# Side-chain replacements in a nanobody against a Fis family regulator

An aspartate on a target helix lay at the center of the binding site, within reach of a run of consecutive nanobody residues. The target was a Fis family transcriptional regulator from Burkholderiaceae, or possibly one domain of it.

Target sequence: MSKRRRHRGRPARETGALPSVIRFSRGAELQLQLVPHVELEKLRDGTATEESWHTLAFRINVGQMLAQQHFAHAGDVLDAMARGVVAVAEVGKRFRRVGRFGCTGDEFRAIGAALTLTDDMQEATTRRQQLHATQTVYALATQRGAAATGELLPTRHA

Starting nanobody (VHH): EVQLQESGGGLVQAGGSLRLSCAASGRTSSILGMGWFRQAPGKEREFVAEIRRFSGKTYYADSVKGRFTISRDNAKNTVYLQMNSLKPEDTAVYYCAARDLSSGRYAYWGQGTQVTVSS

Predicted starting complex, target first:
């Protein structure tokens, strides 16, 4: 499989990426799942922008909120989300220091796992729960001036 | 760390049915989803089906949609692939695979079980 073709950000064939059979009556939530995965690939291939990073940071914070609100009994879920939060925050810190977006292999995997987990949690929660989590992230961002950071929620402390 | 053990493969006549099982053991809390791949002689390994950990949402390759059903028993850490209306083209080694929670990728693989569909 030659990925050298750099096709238009298509989801990888081997992944559990969203199926091509997407019901447009729920299209907005499926589009919310697809876009962050595309932005993550841009971190790896060197084409990410500040908007790419904000998209990833916002999605990961929503996933962290869903995990804390509805999956807190699963410590491995909280750990995986925390690793994703730390990874996206480190990408942002590095950009502020050296002026370029990029990620390590470990950061790419942690963010990717967190995005996939967020997708699964979204599918396992109600629309009201999803909206509430999203609104909470927005509220925290406004309160903290979160344009300065991609880490809006506390990470799990060991 | 995670071990996957397939069972249920064998020889079946075209049009018949077969059910594969995959039991996960070890650090099963590290699994984000489980699924099946297959590899026919001379061909590349291809995706067959997946089931996600929390939602239970299922995904299928177009070639098996409507004929195969993936399901799971969370109490047993086991996933199943019910294969109906089998065709000679379904002949392959079937591999169970599990997504690792820390990487989001298929990091764990079983040894494979042979499915042979005769005319």
């Amino acid at each position: 499989m030659s990925k050298r073709r750099r096709h238009r950000g298509r989801p990888a064939r081997e992944t559990g990426a969203l199926p091509s059979v997407i019901r447009f009556s729920r299209g907005a939530e499926l589009q919310l799942q697809l876009v962050p995965h595309v932005e993550l690939e841009k971190l790896r291939d060197g084409t990410a922008t500040e908007e790419s990073w904000h998209t990833l940071a916002f999605r990961i914070n929503v996933g962290q909120m869903l995990a804390q609100q509805h999956f807190a009994h699963a410590g491995d879920v909280l750990d995986a989300m925390a690793r994703g939060v730390v990874a996206v925050a480190e990408v942002g810190k590095r950009f502020r220091r050296v002026g370029r977006f990029g990620c390590t292999g470990d950061e790419f995997r942690a963010i990717g796992a967190a995005l996939t987990l967020t997708d699964d949690m979204q599918e396992a929660t109600t629309r009201r729960q999803q909206l509430h989590a999203t609104q909470t992230v927005y509220a925290l961002a406004t309160q903290r001036g979160a344009a300065a950071t991609g880490e809006l929620l506390p990470t799990r402390h060991a | 760390e995670v071990q996957l053990q397939e069972s249920g493969g064998g020889l079946v006549q075209a049009g018949g049915s077969l059910r594969l099982s995959c039991a996960a053991s070890g650090r099963t809390s590290s699994i984000l989803g489980m699924g099946w791949f297959r590899q026919a002689p001379g061909k590349e390994r291809e995706f067959v089906a997946e089931i996600r950990r929390f939602s239970g949402k299922t995904y299928y390759a177009d070639s098996v949609k409507g004929r195969f059903t993936i399901s799971r028993d969370n109490a047993k850490n086991t996933v199943y692939l019910q294969m109906n209306s089998l065709k000679p083209e379904d002949t392959a080694v079937y591999y169970c695979a599990a997504r690792d929670l820390s990487s989001g990728r298929y990091a764990y693989w079983g040894q494979g079980t042979q499915v042979t569909v005769s005319s």

All structures were computer models, and effects on binding were predicted from them rather than measured. Numbering is sequential along each chain and follows no antibody scheme.

In the starting complex, that aspartate, target Asp120, met Arg52, Arg53, Phe54 and Ser55 of the binder's CDR2 loop. Binder Leu32, Phe54 and Leu101 gathered around target Leu117, while binder Arg53 and Lys57 formed salt bridges with target Asp76 and Glu123, respectively. Each design was compared with the reference, meaning the best design up to that point.

## Tyr106Trp

Binder Tyr106, in CDR3, had no persistent contact with the target. The predicted effect of Tyr106Trp was favorable for binding, and this design became the reference. Tryptophan made no lasting contact either, and binder Arg53 lost its backbone hydrogen bond to target Asp120, so the contacts did not explain the gain.

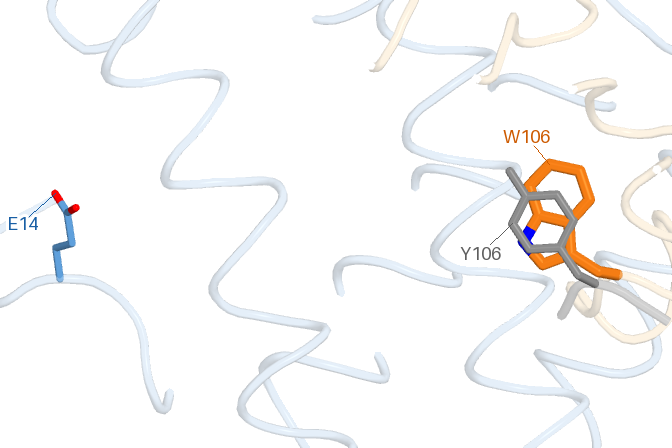
Tyr106Trp near target Glu14, with the old side chain in gray, the new one in orange and the target residue in blue. Each close-up shows one of several predicted models, with close polar atoms joined by dashes; only those that persist from model to model count as bonds in the text.

## Phe54His

Binder Phe54 lay against target Phe71, Val77, Leu117 and Asp120, with a backbone hydrogen bond to the last. Predicted affinity after Phe54His stood far below that of the reference. Histidine touched Leu117 and hydrogen-bonded to Asp120 but left Phe71 and Val77. Binder Ser55 also lost its bonds to Asp120, and binder Leu32 its contact with Leu117. The polar ring probably suited this hydrophobic patch poorly.

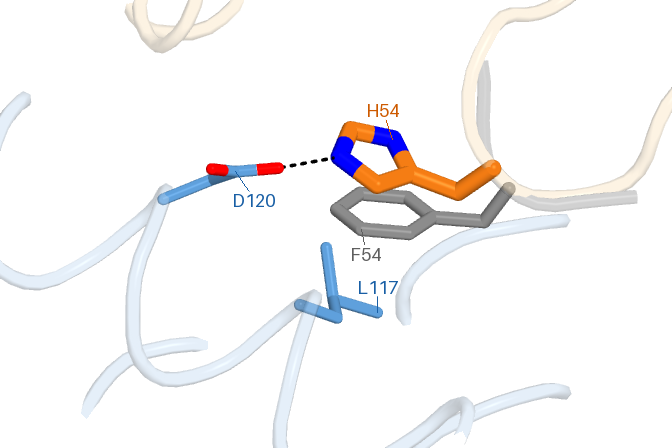
Phe54His with target Leu117 and Asp120, the old binder superimposed on the new pose.

## Arg52Val

Binder Arg52 rested against target Asp120. What Arg52Val did was reduce predicted binding sharply, so arginine stayed. The variant could not be placed reliably on the target. A short, neutral side chain may have lacked the reach and charge to complement the aspartate.

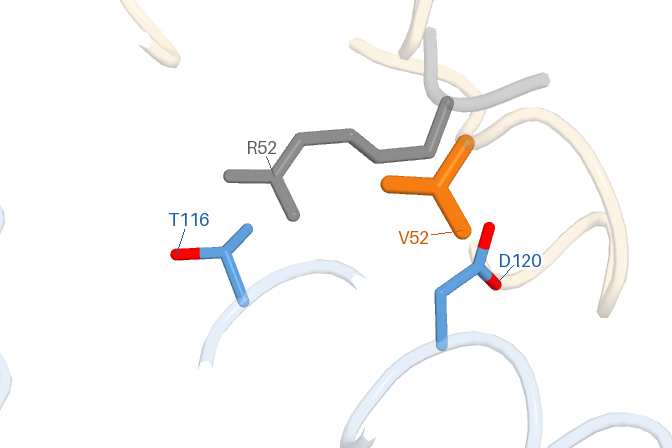
Arg52Val with target Thr116 and Asp120.

## Ser55Arg

Binder Ser55 hydrogen-bonded to target Asp120 through both backbone and side chain, and touched Glu123 and Ala124. Modelled with the target, the Ser55Arg variant was seemingly a much weaker binder than the reference. No dependable binding geometry emerged. Despite the acidic surroundings, arginine was probably too bulky to stand in for a small hydroxyl.

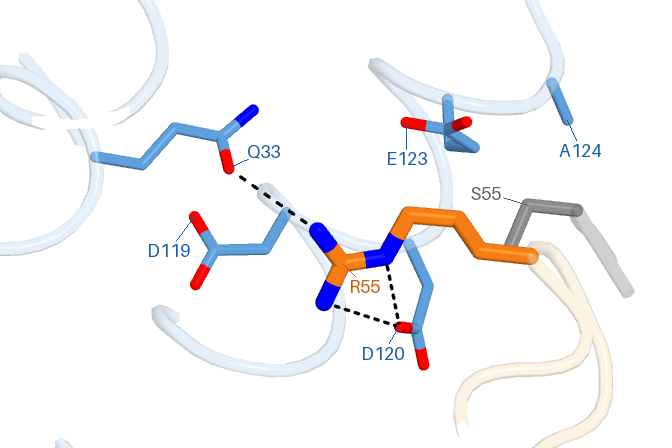
Ser55Arg with target Asp119, Asp120, Glu123 and Ala124.

## Arg52Ile

This design put isoleucine in place of the binder arginine lying against target Asp120. Predicted affinity for Arg52Ile was severely compromised, and the reference was kept. The binder's placement was again uncertain, suggesting that more hydrophobic bulk than valine's could not make up for arginine's length or charge.

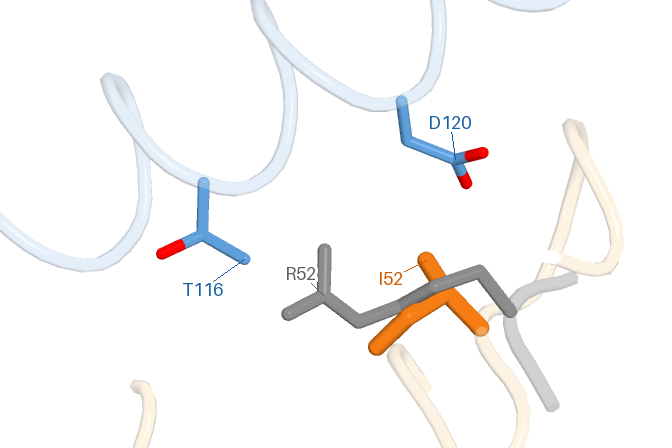
Arg52Ile with target Thr116 and Asp120.

## Leu101Ile/Arg105Glu

In the reference CDR3, Leu101 contacted target Asp76, Val77 and Leu117, while Arg105 lay against the like-charged target Arg109. The computed effect of Leu101Ile/Arg105Glu was favorable for binding, and both replacements were carried forward. Ile101 kept the same partners, Glu105 only grazed Arg109, and binder Arg53 regained its backbone bond to target Asp120. Relief of charge repulsion was a plausible cause, but neither replacement was tested alone.

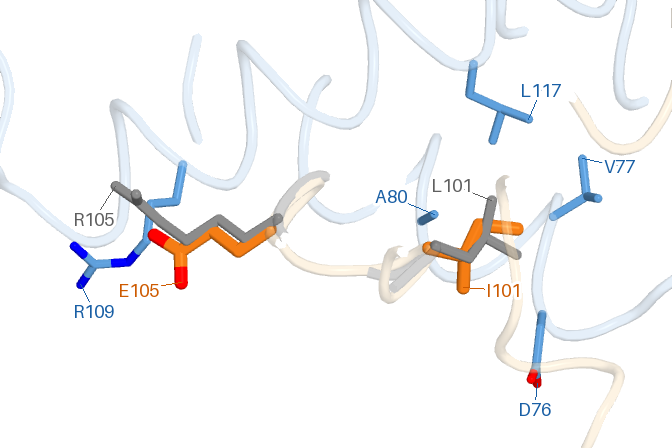
Leu101Ile/Arg105Glu with target Asp76, Val77, Ala80, Arg109 and Leu117.

## Phe54Leu

Binder Phe54 still covered target Phe71, Val77, Leu117 and Asp120. Expected affinity after Phe54Leu stood about level with that of the reference, which was retained. Leucine lost Leu117 but kept the other contacts and the backbone bond to Asp120, while binder Ser103 and Glu105 settled against target Arg109. Hydrophobic character thus appeared to matter more here than aromaticity.

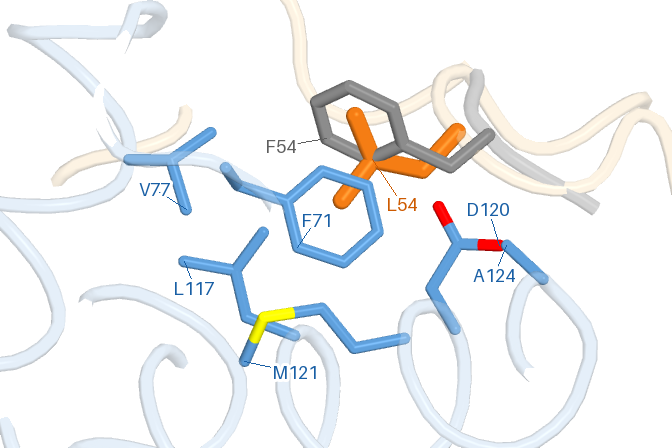
Phe54Leu with target Phe71, Val77, Leu117 and Asp120.

## Ser30Asp

Binder Ser30, in CDR1, made a backbone hydrogen bond to target Asp76. Ser30Asp reduced predicted binding and was not kept. Aspartate had no stable target contact, although binder Arg53 gained a salt bridge to Asp76 and binder Glu105 a contact with target Arg109. Repulsion between the two aspartates may have broken the backbone bond.

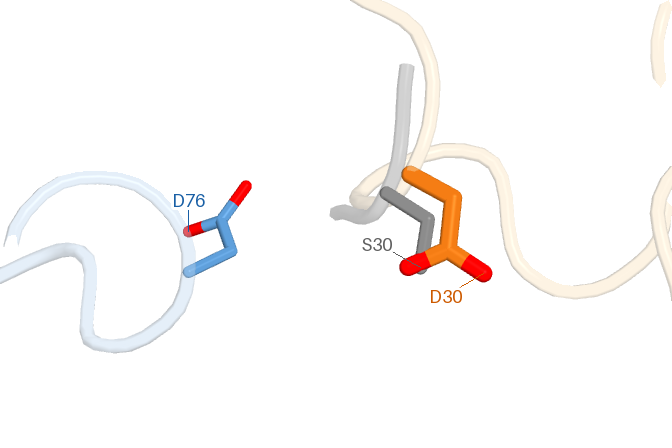
Ser30Asp with target Asp76.

## Ile101Pro

Binder Ile101 sat against target Asp76, Val77 and Leu117. In the modelled complex, the Ile101Pro variant appeared to be a far weaker binder than the reference. Proline only skimmed target Asp76, Ala80, Ala113 and Leu117, and binder Phe54 lost Leu117. Added contacts from binder Arg53 to Asp76 and Glu105 to target Arg109 did not compensate. Proline probably filled the space poorly and may have constrained the loop.

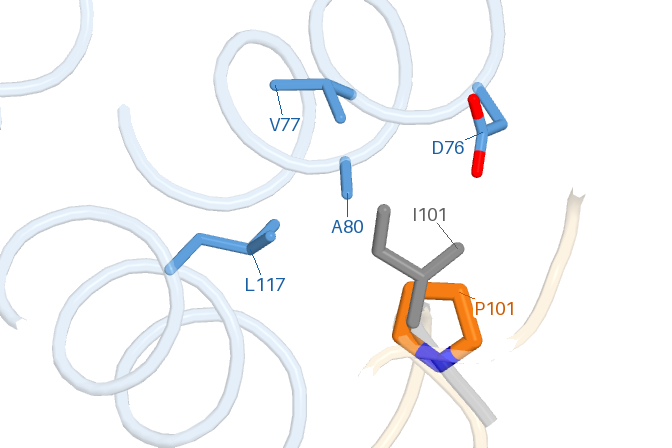
Ile101Pro with target Asp76, Val77, Ala80 and Leu117.

## Phe54Asn

Asparagine replaced the binder ring that spanned target Phe71, Val77, Leu117 and Asp120. Computed affinity for Phe54Asn was heavily compromised, and phenylalanine stayed. The model gave no trustworthy arrangement of the complex. Together with histidine and leucine, this result suggested that the patch required a sizeable nonpolar side chain.

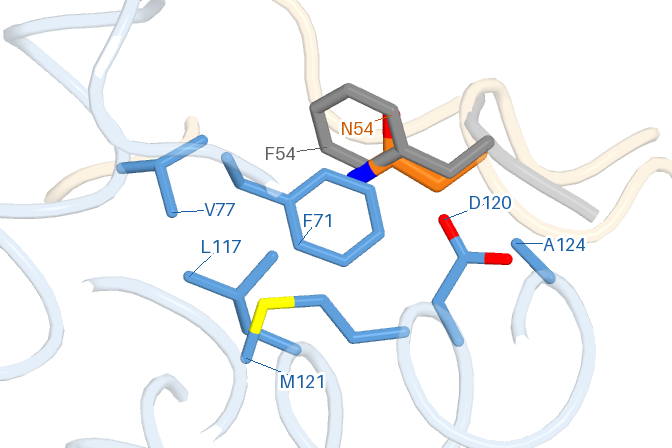
Phe54Asn superimposed on the earlier design's pose, with target Phe71, Val77, Leu117 and Asp120.

## Arg99Met

Binder Arg99, in CDR3, did not touch the target consistently. The predicted effect of Arg99Met was favorable for binding, making this design the new reference. Methionine merely brushed target Thr116, too little to explain the result. Removing a charge near the interface may have helped.

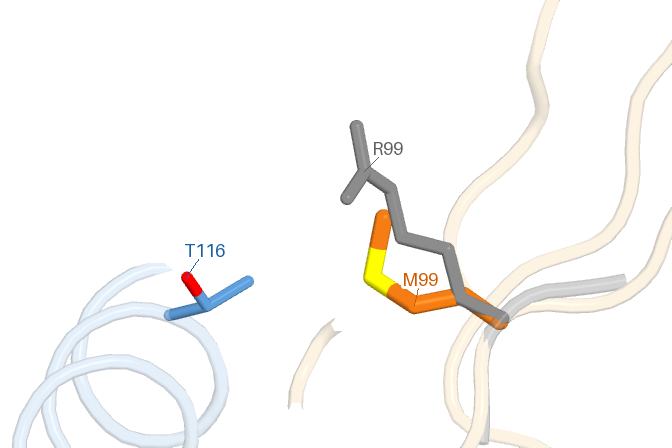
Arg99Met with target Thr116.

## Ile101Val

In this reference, binder Ile101 contacted target Asp76, Val77, Ala80 and Leu117. Predicted affinity after Ile101Val stood below that of the reference. Valine, one carbon smaller, retained only Leu117. Since leucine and isoleucine had both reached across this surface and proline had hardly engaged it, side-chain length was the likely requirement.

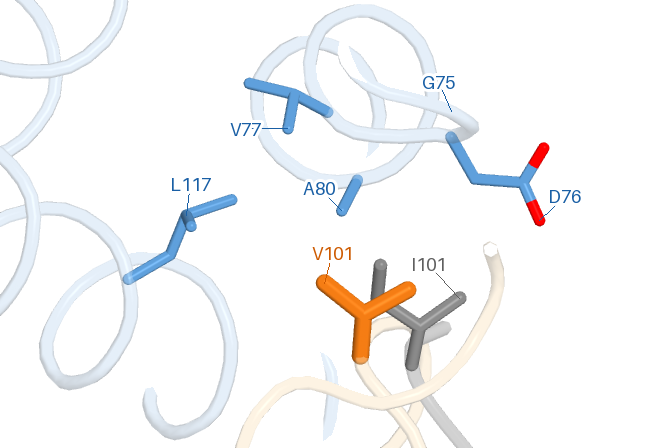
Ile101Val with target Gly75, Asp76, Val77, Ala80 and Leu117.

## Ser55Glu

Glutamate replaced the binder serine that bonded to target Asp120 beside Glu123 and Ala124. What Ser55Glu did was greatly reduce expected binding, so serine remained. The variant had no well-defined position on the target. A larger, negative side chain was probably both crowded and repelled between the acidic residues.

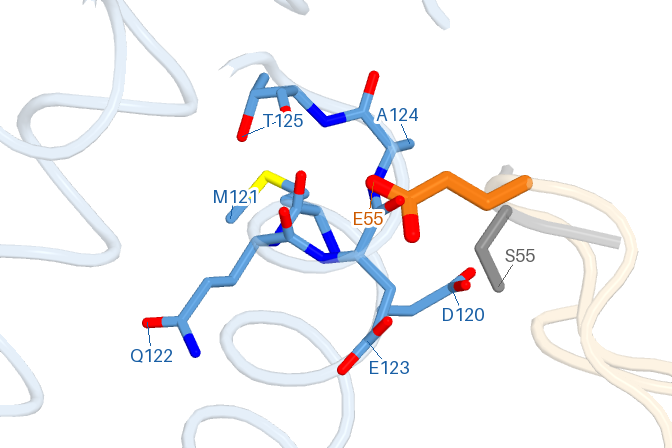
Ser55Glu superimposed on the earlier design's pose, with target Asp120 through Thr125.

## Ser29Arg

Binder Ser29, in CDR1, lay against target Gly75 and hydrogen-bonded to Asp76. As modelled, the Ser29Arg variant was seemingly a weaker binder than the reference. Arginine lost the bond, made only glancing contact with both residues and formed no salt bridge. This target loop apparently suited a short hydrogen-bond donor better than a long cation.

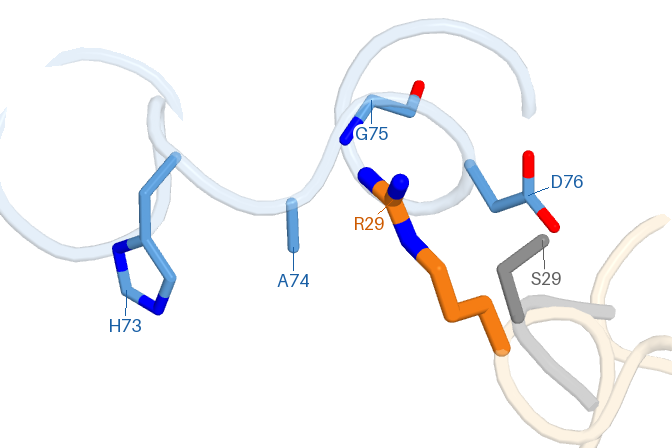
Ser29Arg with target His73, Ala74, Gly75 and Asp76.

## Ser55Pro

Binder Ser55 held target Asp120 by hydrogen bonds and bordered Glu123 and Ala124. Predicted affinity for Ser55Pro was severely compromised, and the reference was unchanged. Proline kept Glu123 and Ala124 but lost the bonds. The binder shifted, its Leu32 leaving target Thr116 and Leu117 and its Arg52 trading close packing against Asp120 for a salt bridge. Proline has neither a backbone NH nor a hydroxyl, which probably explained the loss.

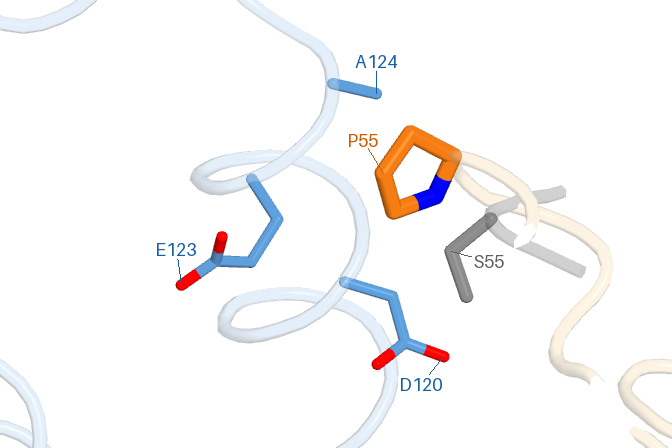
Ser55Pro with target Asp120, Glu123 and Ala124.

## Tyr106Trp/Leu101Ile/Arg105Glu/Arg99Met

The best design combined these CDR3 replacements. It was predicted to bind far better than the starting nanobody, and its interface was modelled with confidence.

Final sequence: EVQLQESGGGLVQAGGSLRLSCAASGRTSSILGMGWFRQAPGKEREFVAEIRRFSGKTYYADSVKGRFTISRDNAKNTVYLQMNSLKPEDTAVYYCAAMDISSGEWAYWGQGTQVTVSS

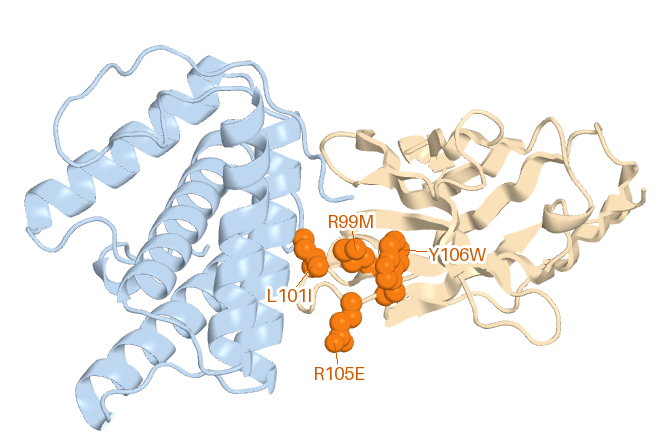
The whole final complex, with the target in pale blue, the binder in pale orange and the side chains that differ from the start as orange spheres.

The predictions favored a binder that preserved the CDR2 hold on target Asp120, with arginine at position 52, a small hydrogen-bonding serine at 55, and Lys57 paired with nearby target Glu123. The hydrophobic surface around target Phe71, Val77 and Leu117 called for phenylalanine or leucine at binder position 54 and a side chain with isoleucine's reach at 101, alongside Leu32. Binder serines 29 and 30 suited target Asp76, which also formed a salt bridge with binder Arg27 in the final model.

At the CDR3 margin, the predictions favored Met99, Trp106 and, together with Ile101, glutamate at 105 facing target Arg109. They disfavored branched hydrophobic residues at 52, polar ones at 54, long side chains at 29 or 55, acidic residues facing target Asp76 or Asp120, a shorter side chain at 101, and proline at 55 or 101.